Mutating a nanobody against a zinc-binding protein

Target, a zinc-binding protein or one domain of it: MKRTDLPLVYSCSGCSSAAQTANMIAIQMDREKVAEMSCIAGVGGDVKPLVRTAKSGRDIIAIDGCPLSCCKSCLARHEVQPKHYFLLSDFDVPKIIGEDPNPDHYRNAYTQILEQIGQ

Starting nanobody: QVQLVESGGGLVQAGGSLRLSCAASGRTSDVKLMGWFRQAQGKEREFVATILLSLEITYYTNSVKGRFTISRDDATNTVYLQMNSLKPEDTAIYYCAAKESAYLKGRTSASAWDYWGQGTQVTVSS

The two are predicted to dock like this:
Amino acid sequence: MKRTDLPLVYSCSGCSSAAQTANMIAIQMDREKVAEMSCIAGVGGDVKPLVRTAKSGRDIIAIDGCPLSCCKSCLARHEVQPKHYFLLSDFDVPKIIGEDPNPDHYRNAYTQILEQIGQ
Amino acid sequence: QVQLVESGGGLVQAGGSLRLSCAASGRTSDVKLMGWFRQAQGKEREFVATILLSLEITYYTNSVKGRFTISRDDATNTVYLQMNSLKPEDTAIYYCAAKESAYLKGRTSASAWDYWGQGTQVTVSS
Repeated sequence: MKRTDLPLVYSCSGCSSAAQTANMIAIQMDREKVAEMSCIAGVGGDVKPLVRTAKSGRDIIAIDGCPLSCCKSCLARHEVQPKHYFLLSDFDVPKIIGEDPNPDHYRNAYTQILEQIGQ
Repeated sequence: QVQLVESGGGLVQAGGSLRLSCAASGRTSDVKLMGWFRQAQGKEREFVATILLSLEITYYTNSVKGRFTISRDDATNTVYLQMNSLKPEDTAIYYCAAKESAYLKGRTSASAWDYWGQGTQVTVSS
């Protein structure tokens, strides 16, 4: 299976436990061959090859840790709408500054995301 | 290349229990899902259960929920299917299967799975 046959996944990369959980989920999706993780910072920074990837027509999964929706906003700068959008506050993942992701919150959110995209 | 070897099949009376094992060898780091299918005589292979190896999250077909439990040994590349309250309708060849992706869509279709064992017969007498 070619990596380009997979959807792309983007996550926010903020400092909170929720943002870090979003990043961990995106990494895990890449490692488990559910999606190919690409660089949201490059999209937000208008880096040409990374914007081109985001605009390639591949399905996109976007994951934000909090309602500020930084990942979704980066994609929206380039008129890219994700096929699947997940906001972790909807999955009971708390936003806590200065703390690491909680493994139970991560496990629960990843499970629900896998189930929803696997529908 | 991943090889799967099932064991633990046999003859059991209705209401009884049986435990199947599936040992994986080869490039097992590529495997993300392991699961079980079964095939009764004259029928197509049907999905029974799967386990996501990384988080041990499990999924079952409705007819076995509450009776069958899929699990893994965290020290080995072995997956188990504990089958309780067995019924004659559970009689089938049980196949271990493995998948290189954690993607759950289409998991009930045999064509979505990358590797297969040879199968082990389970016979439940009334």

The site spans the target's helical residues Gln28, Arg31 and Glu32, the loop residues Lys33 and Val34, and a helix running through Arg107 to Gly118, followed by Gln119. All three CDR loops of the nanobody reach it. Numbering is sequential along each chain rather than by an antibody scheme, and all mutations are in the nanobody. The structures are predicted, and each verdict on binding is computed from them, not measured.

L55D changes a CDR2 leucine that rests against the target's Tyr106, Arg107 and Tyr110 and hydrogen-bonds to Arg107 through its backbone. The variant is predicted to bind much more weakly than the starting design. No reliable pose emerges, probably because a short, charged side chain cannot cover this partly aromatic surface.

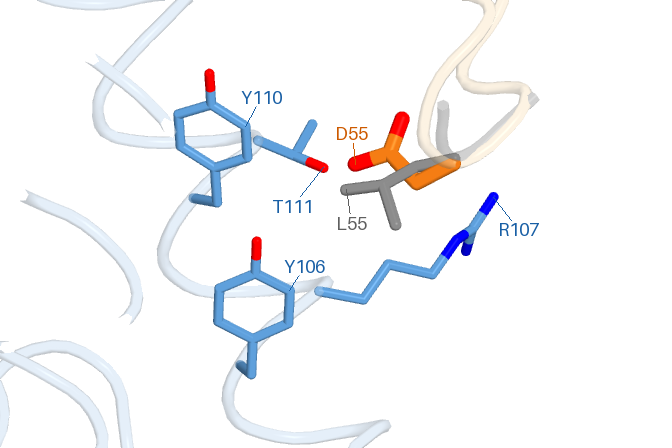
L55D laid onto the earlier pose near target Tyr106, Arg107, Tyr110 and Thr111, with the old side chain gray, the new one orange and target residues blue. Throughout, dashed lines are the polar contacts of just the one model drawn; only those that persist from model to model count as bonds in the text.

I57N+S101Y replaces Ile57 in CDR2, which leans on target Thr111, and Ser101 in CDR3, which touches target Lys33 and hydrogen-bonds to its backbone. Predicted affinity is far lower. The nanobody cannot be placed with confidence, and either lost nonpolar contact or added bulk could be responsible.

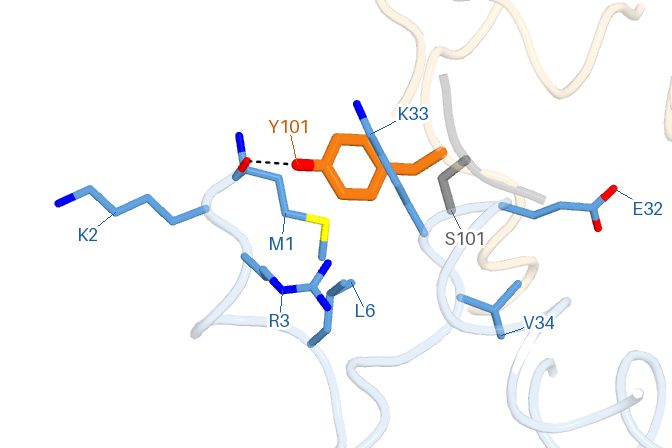
S101Y near target Glu32, Lys33, Val34 and the target's N-terminal residues.

K105N alters a CDR3 lysine lying against target Gly118. By the model, this variant is much less likely to bind. Its placement is uncertain; asparagine may be too short to lie across the end of the helix.

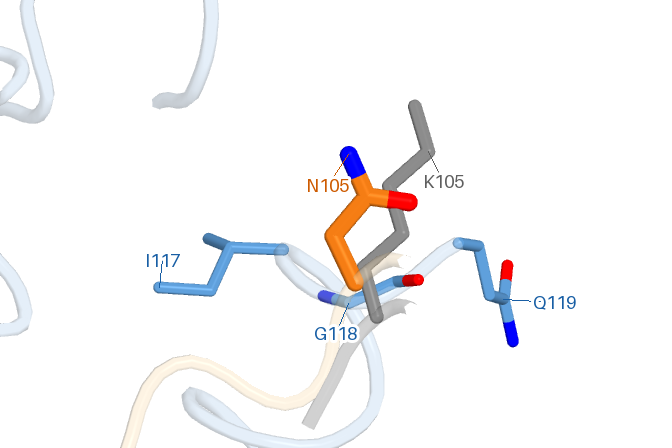
K105N beside target Ile117, Gly118 and Gln119.

K32R+E56D changes Lys32 in CDR1, which contacts target Glu32, and Glu56 in CDR2, which grazes target Arg107. Predicted binding is essentially unchanged, and the pair is not kept. The new arginine retains the Glu32 contact and hydrogen-bonds to the backbone of target Arg31, while Asp56 makes no lasting contact. Preserving both charges may explain the tolerance.

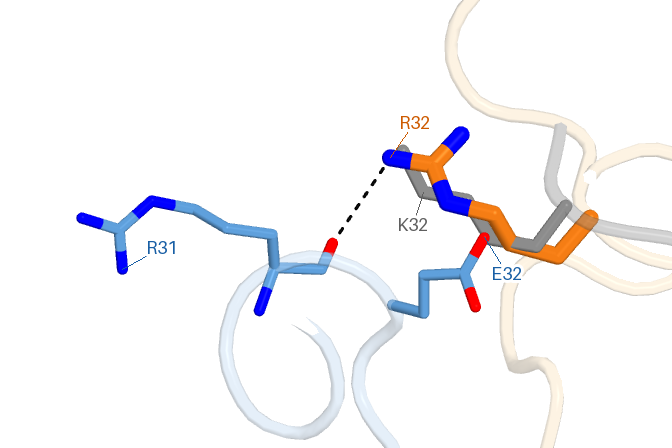
K32R with target Arg31 and Glu32.

M34V+R107K changes the nanobody's Met34 in CDR1 and its own Arg107 in CDR3, neither in steady contact with the target. The pair is predicted to improve binding and becomes the best design so far. The new residues also stay clear of the target, so contacts do not explain the gain, and neither mutation can be credited alone.

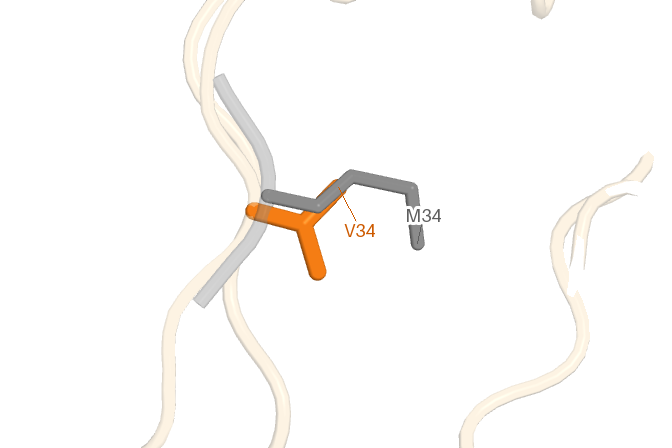
M34V, with no target residue close enough to draw.

W113Y, on that background, replaces a CDR3 tryptophan with no persistent target contact. Predicted affinity is higher, and the mutation is carried forward. Tyr113 likewise stays off the target, but the nanobody's Lys105 gains a backbone-to-backbone hydrogen bond with target Gly118, while its Tyr59 stops packing against target Glu115 and keeps only the hydrogen bond. The smaller ring may let CDR3 settle differently.

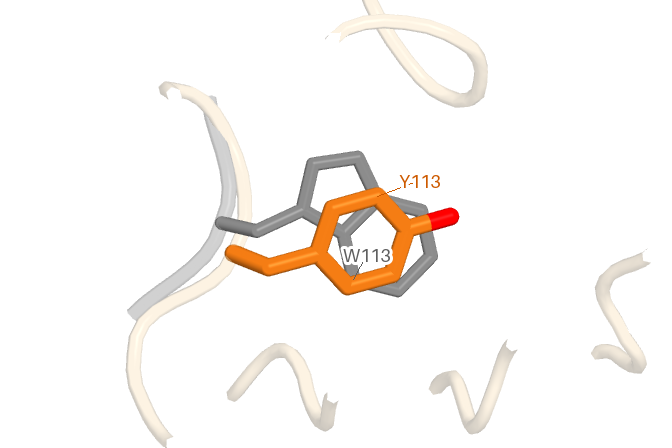
W113Y, with no target residue near enough to show.

L52Q+S101N changes Leu52 in CDR2, which brushes target Leu114, and Ser101, the partner of target Lys33. Predicted binding is sharply reduced against the best design so far. Gln52 hydrogen-bonds to target Glu32, and Asn101 trades the Lys33 backbone bond for one to target Gln119. The nanobody's Ala102 and Tyr103 pick up target Leu114 and Val34, respectively, but its Lys105 loses the bond to Gly118. CDR3 seems to shift, and the new contacts apparently do not compensate.

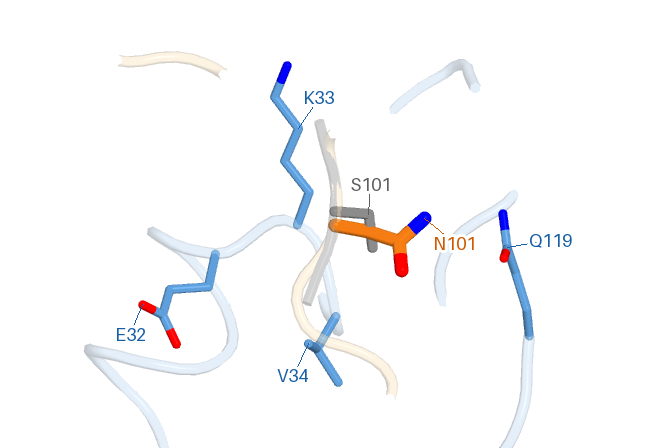
S101N among target Glu32, Lys33, Val34 and Gln119.

A102G trims a CDR3 alanine that sits against target Glu32 and shares a backbone-to-backbone hydrogen bond with it. This is predicted to impair binding severely. No dependable pose is found. Glycine could still form that bond, so the missing methyl group or a looser loop is the likelier cause.

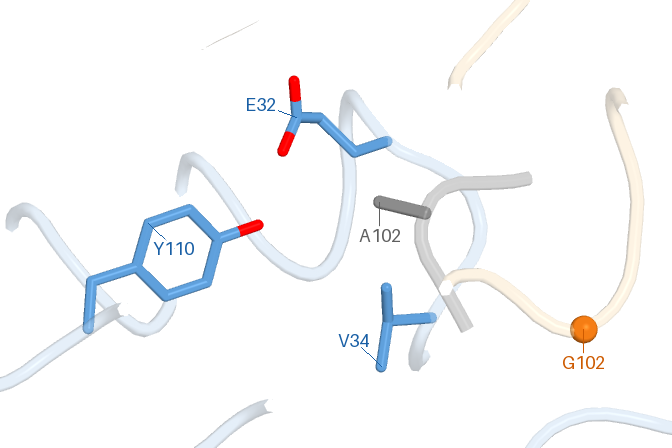
A102G laid onto the earlier pose near target Glu32, Val34 and Tyr110.

S101R+A102D replaces the neighbors that hold the backbone of target Lys33 and Glu32. The variant is far less likely to bind, by the model, and has no trustworthy pose. Arginine may crowd Lys33 and aspartate may repel Glu32, but their effects cannot be separated.

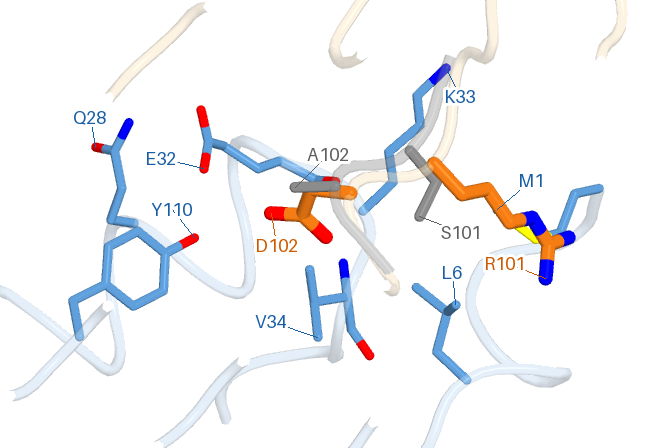
S101R+A102D laid onto the earlier pose near target Gln28, Glu32, Lys33, Val34 and Tyr110.

L52Q+Y103F changes Leu52, at the edge of target Leu114, and Tyr103 in CDR3, which now rests on target Gly118. The pair is predicted to bind more weakly. Gln52 again bonds to target Glu32, Phe103 lies against target Ile117, and the nanobody's Lys105 loses its bond to Gly118. That loss may contribute, though either mutation could cause it.

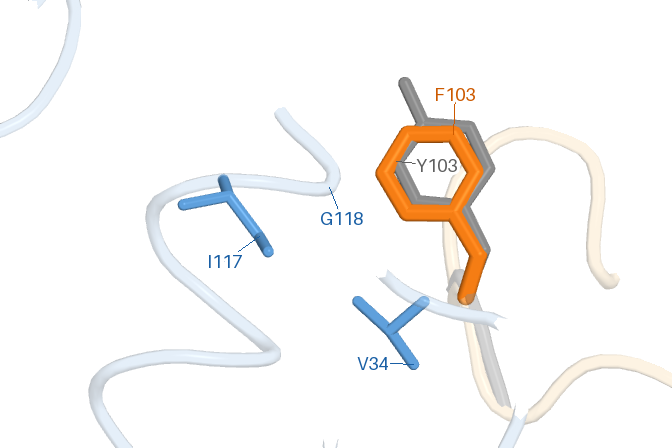
Y103F beside target Val34, Ile117 and Gly118.

S101Y, by itself, replaces the serine bonded to the backbone of target Lys33. Predicted affinity is much lower. The pose is again uncertain, suggesting that a ring cannot stand in for the small hydroxyl side chain, even with the nanobody's Ile57 intact.

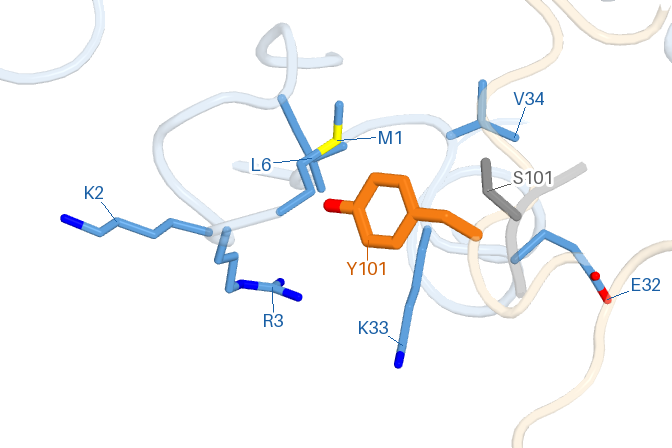
S101Y with target Glu32, Lys33, Val34 and nearby N-terminal residues.

K32S+S101N changes the lysine against target Glu32 and the serine against target Lys33. Predicted binding is greatly reduced, with no well-defined complex. Removing a positive charge near the glutamate may add to the disturbance at position 101.

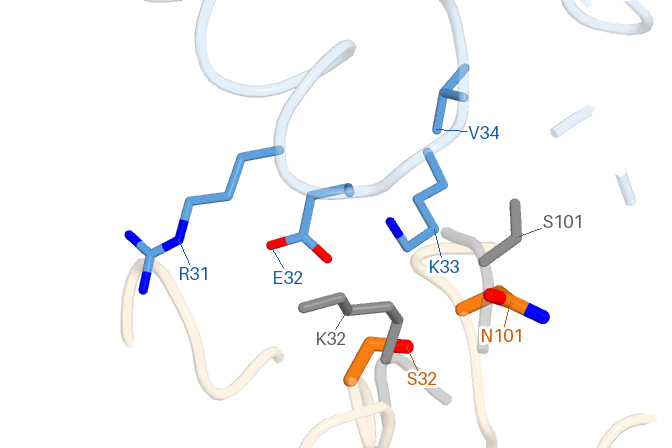
K32S+S101N near target Arg31, Glu32, Lys33 and Val34.

S54E replaces a CDR2 serine that hydrogen-bonds to target Glu32. The model makes this variant much less likely to bind and gives it no secure placement. A hydrogen-bond donor becomes a larger carboxylate facing another carboxylate, so repulsion is plausible.

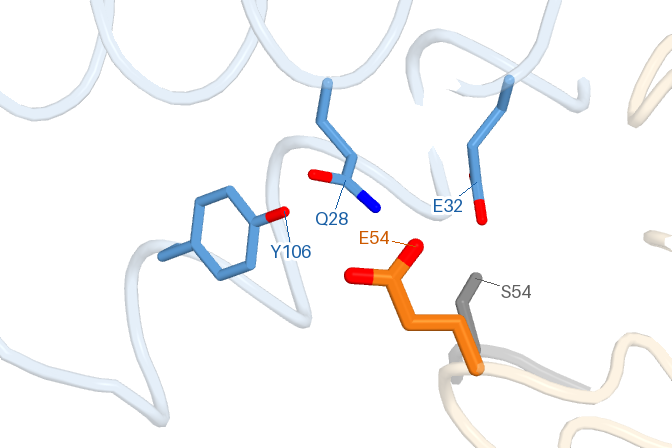
S54E laid onto the earlier pose near target Gln28, Glu32 and Tyr106.

S101G removes the side chain that meets target Lys33. The variant is predicted to bind far more weakly and lacks a reliable pose. Since both tyrosine and glycine fare poorly alone, small size is evidently not enough, and the serine hydroxyl probably matters.

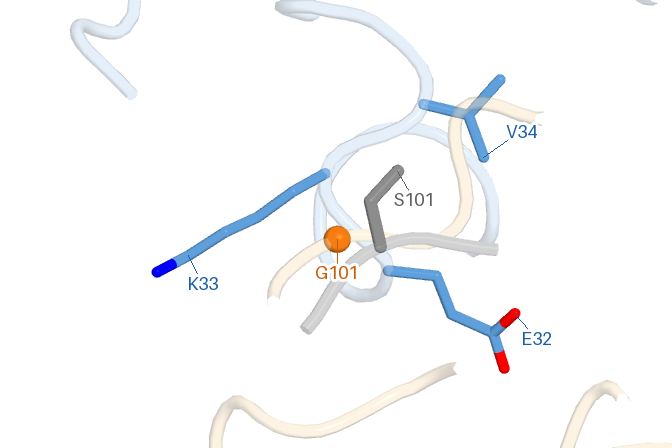
S101G beside target Glu32, Lys33 and Val34.

L55R changes the leucine that now lies against target Arg107, Tyr110 and Thr111. It is predicted to impair binding heavily, leaving the pose unresolved. With aspartate also disfavored, this patch appears to prefer a nonpolar side chain to either charge.

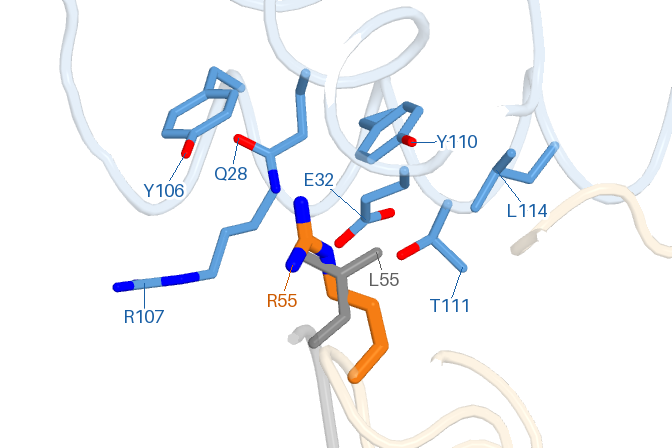
L55R among target Tyr106, Arg107, Tyr110, Thr111 and Leu114, with Gln28 and Glu32 nearby.

Y59R replaces the CDR2 tyrosine that hydrogen-bonds to target Glu115. Predicted affinity drops steeply. Arg59 forms a salt bridge with Glu115, but the nanobody's Lys105 loses its bond to target Gly118. A flexible ion pair may position the nanobody less well than the rigid ring does.

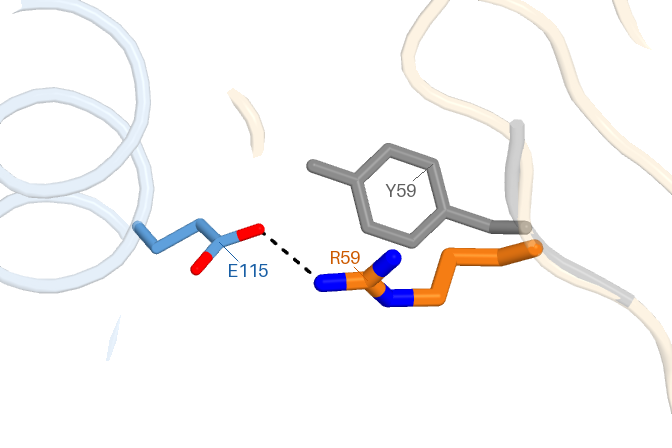
Y59R with target Glu115.

S101A+Y103H changes the serine at target Lys33 and the tyrosine on target Gly118. Predicted binding is much reduced, and no convincing pose remains. Alanine cannot make the serine's side-chain hydrogen bond, although histidine may share the blame.

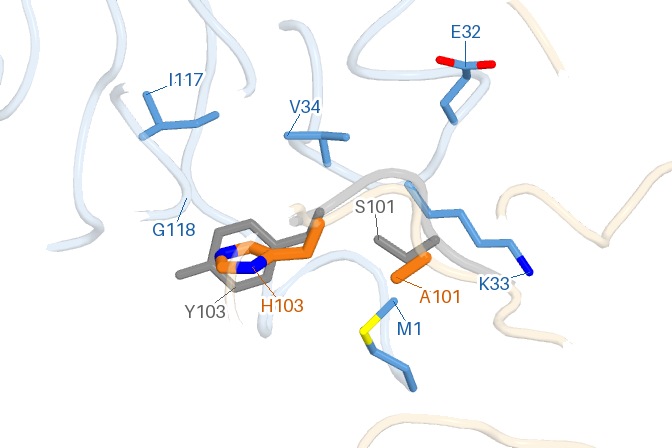
S101A+Y103H laid onto the earlier pose near target Glu32, Lys33, Val34, Ile117 and Gly118.

I57E+S101T changes the isoleucine on target Thr111 and the serine on target Lys33. The pair is predicted to bind much more weakly. Glu57 keeps the Thr111 contact and adds a salt bridge to target Arg107, and the nanobody's Tyr103 gains target Val34 and Ile117. However, Thr101 makes no stable contact, and the nanobody's Tyr59 loses its bond to target Glu115. Threonine's extra methyl may misplace the hydroxyl, but neither mutation is isolated.

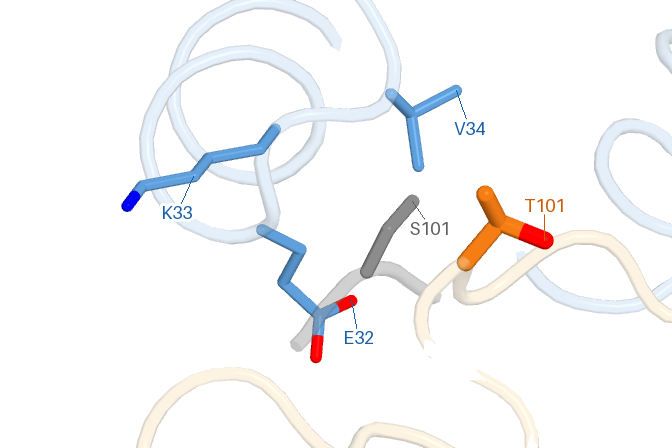
S101T near target Glu32, Lys33 and Val34.

The best design overall is M34V+R107K+W113Y, which has a confidently modelled interface and is predicted to bind much more tightly than the start.

Final nanobody: QVQLVESGGGLVQAGGSLRLSCAASGRTSDVKLVGWFRQAQGKEREFVATILLSLEITYYTNSVKGRFTISRDDATNTVYLQMNSLKPEDTAIYYCAAKESAYLKGKTSASAYDYWGQGTQVTVSS

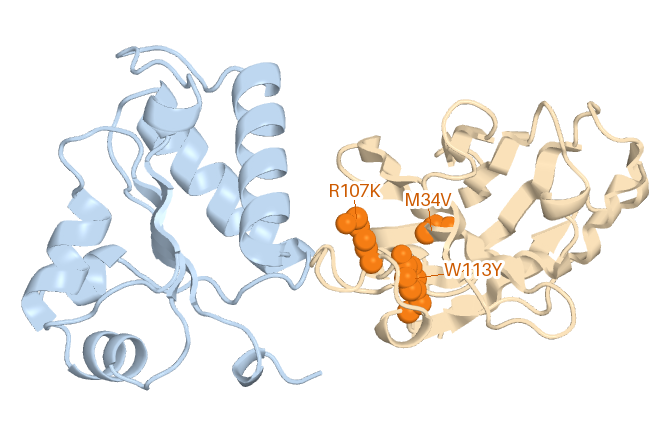
The final complex, with the target pale blue, the nanobody pale orange and the side chains that differ from the start as orange spheres.

The predictions favor preserving the contact residues and tuning those behind them, since all three retained mutations lie off the interface. Around target Glu32 and Lys33, they favor small side chains: serine at nanobody positions 54 and 101 for hydrogen bonds, and alanine at 102 for a close backbone approach. Lysine or arginine at 32 faces Glu32, and the untested Glu100 forms a salt bridge with Lys33.

Along the target helix, the predictions favor nonpolar packing by the nanobody's Leu55, Ile57 and the untested Leu104, with Tyr59 bonded to Glu115, and Tyr103 and Lys105 against Gly118. They argue against charge at 55, an acid at 54, glycine at 102, asparagine at 105 and replacing Ser101. New salt bridges or hydrogen bonds bring no predicted gain in the variants that give up existing ones to make them.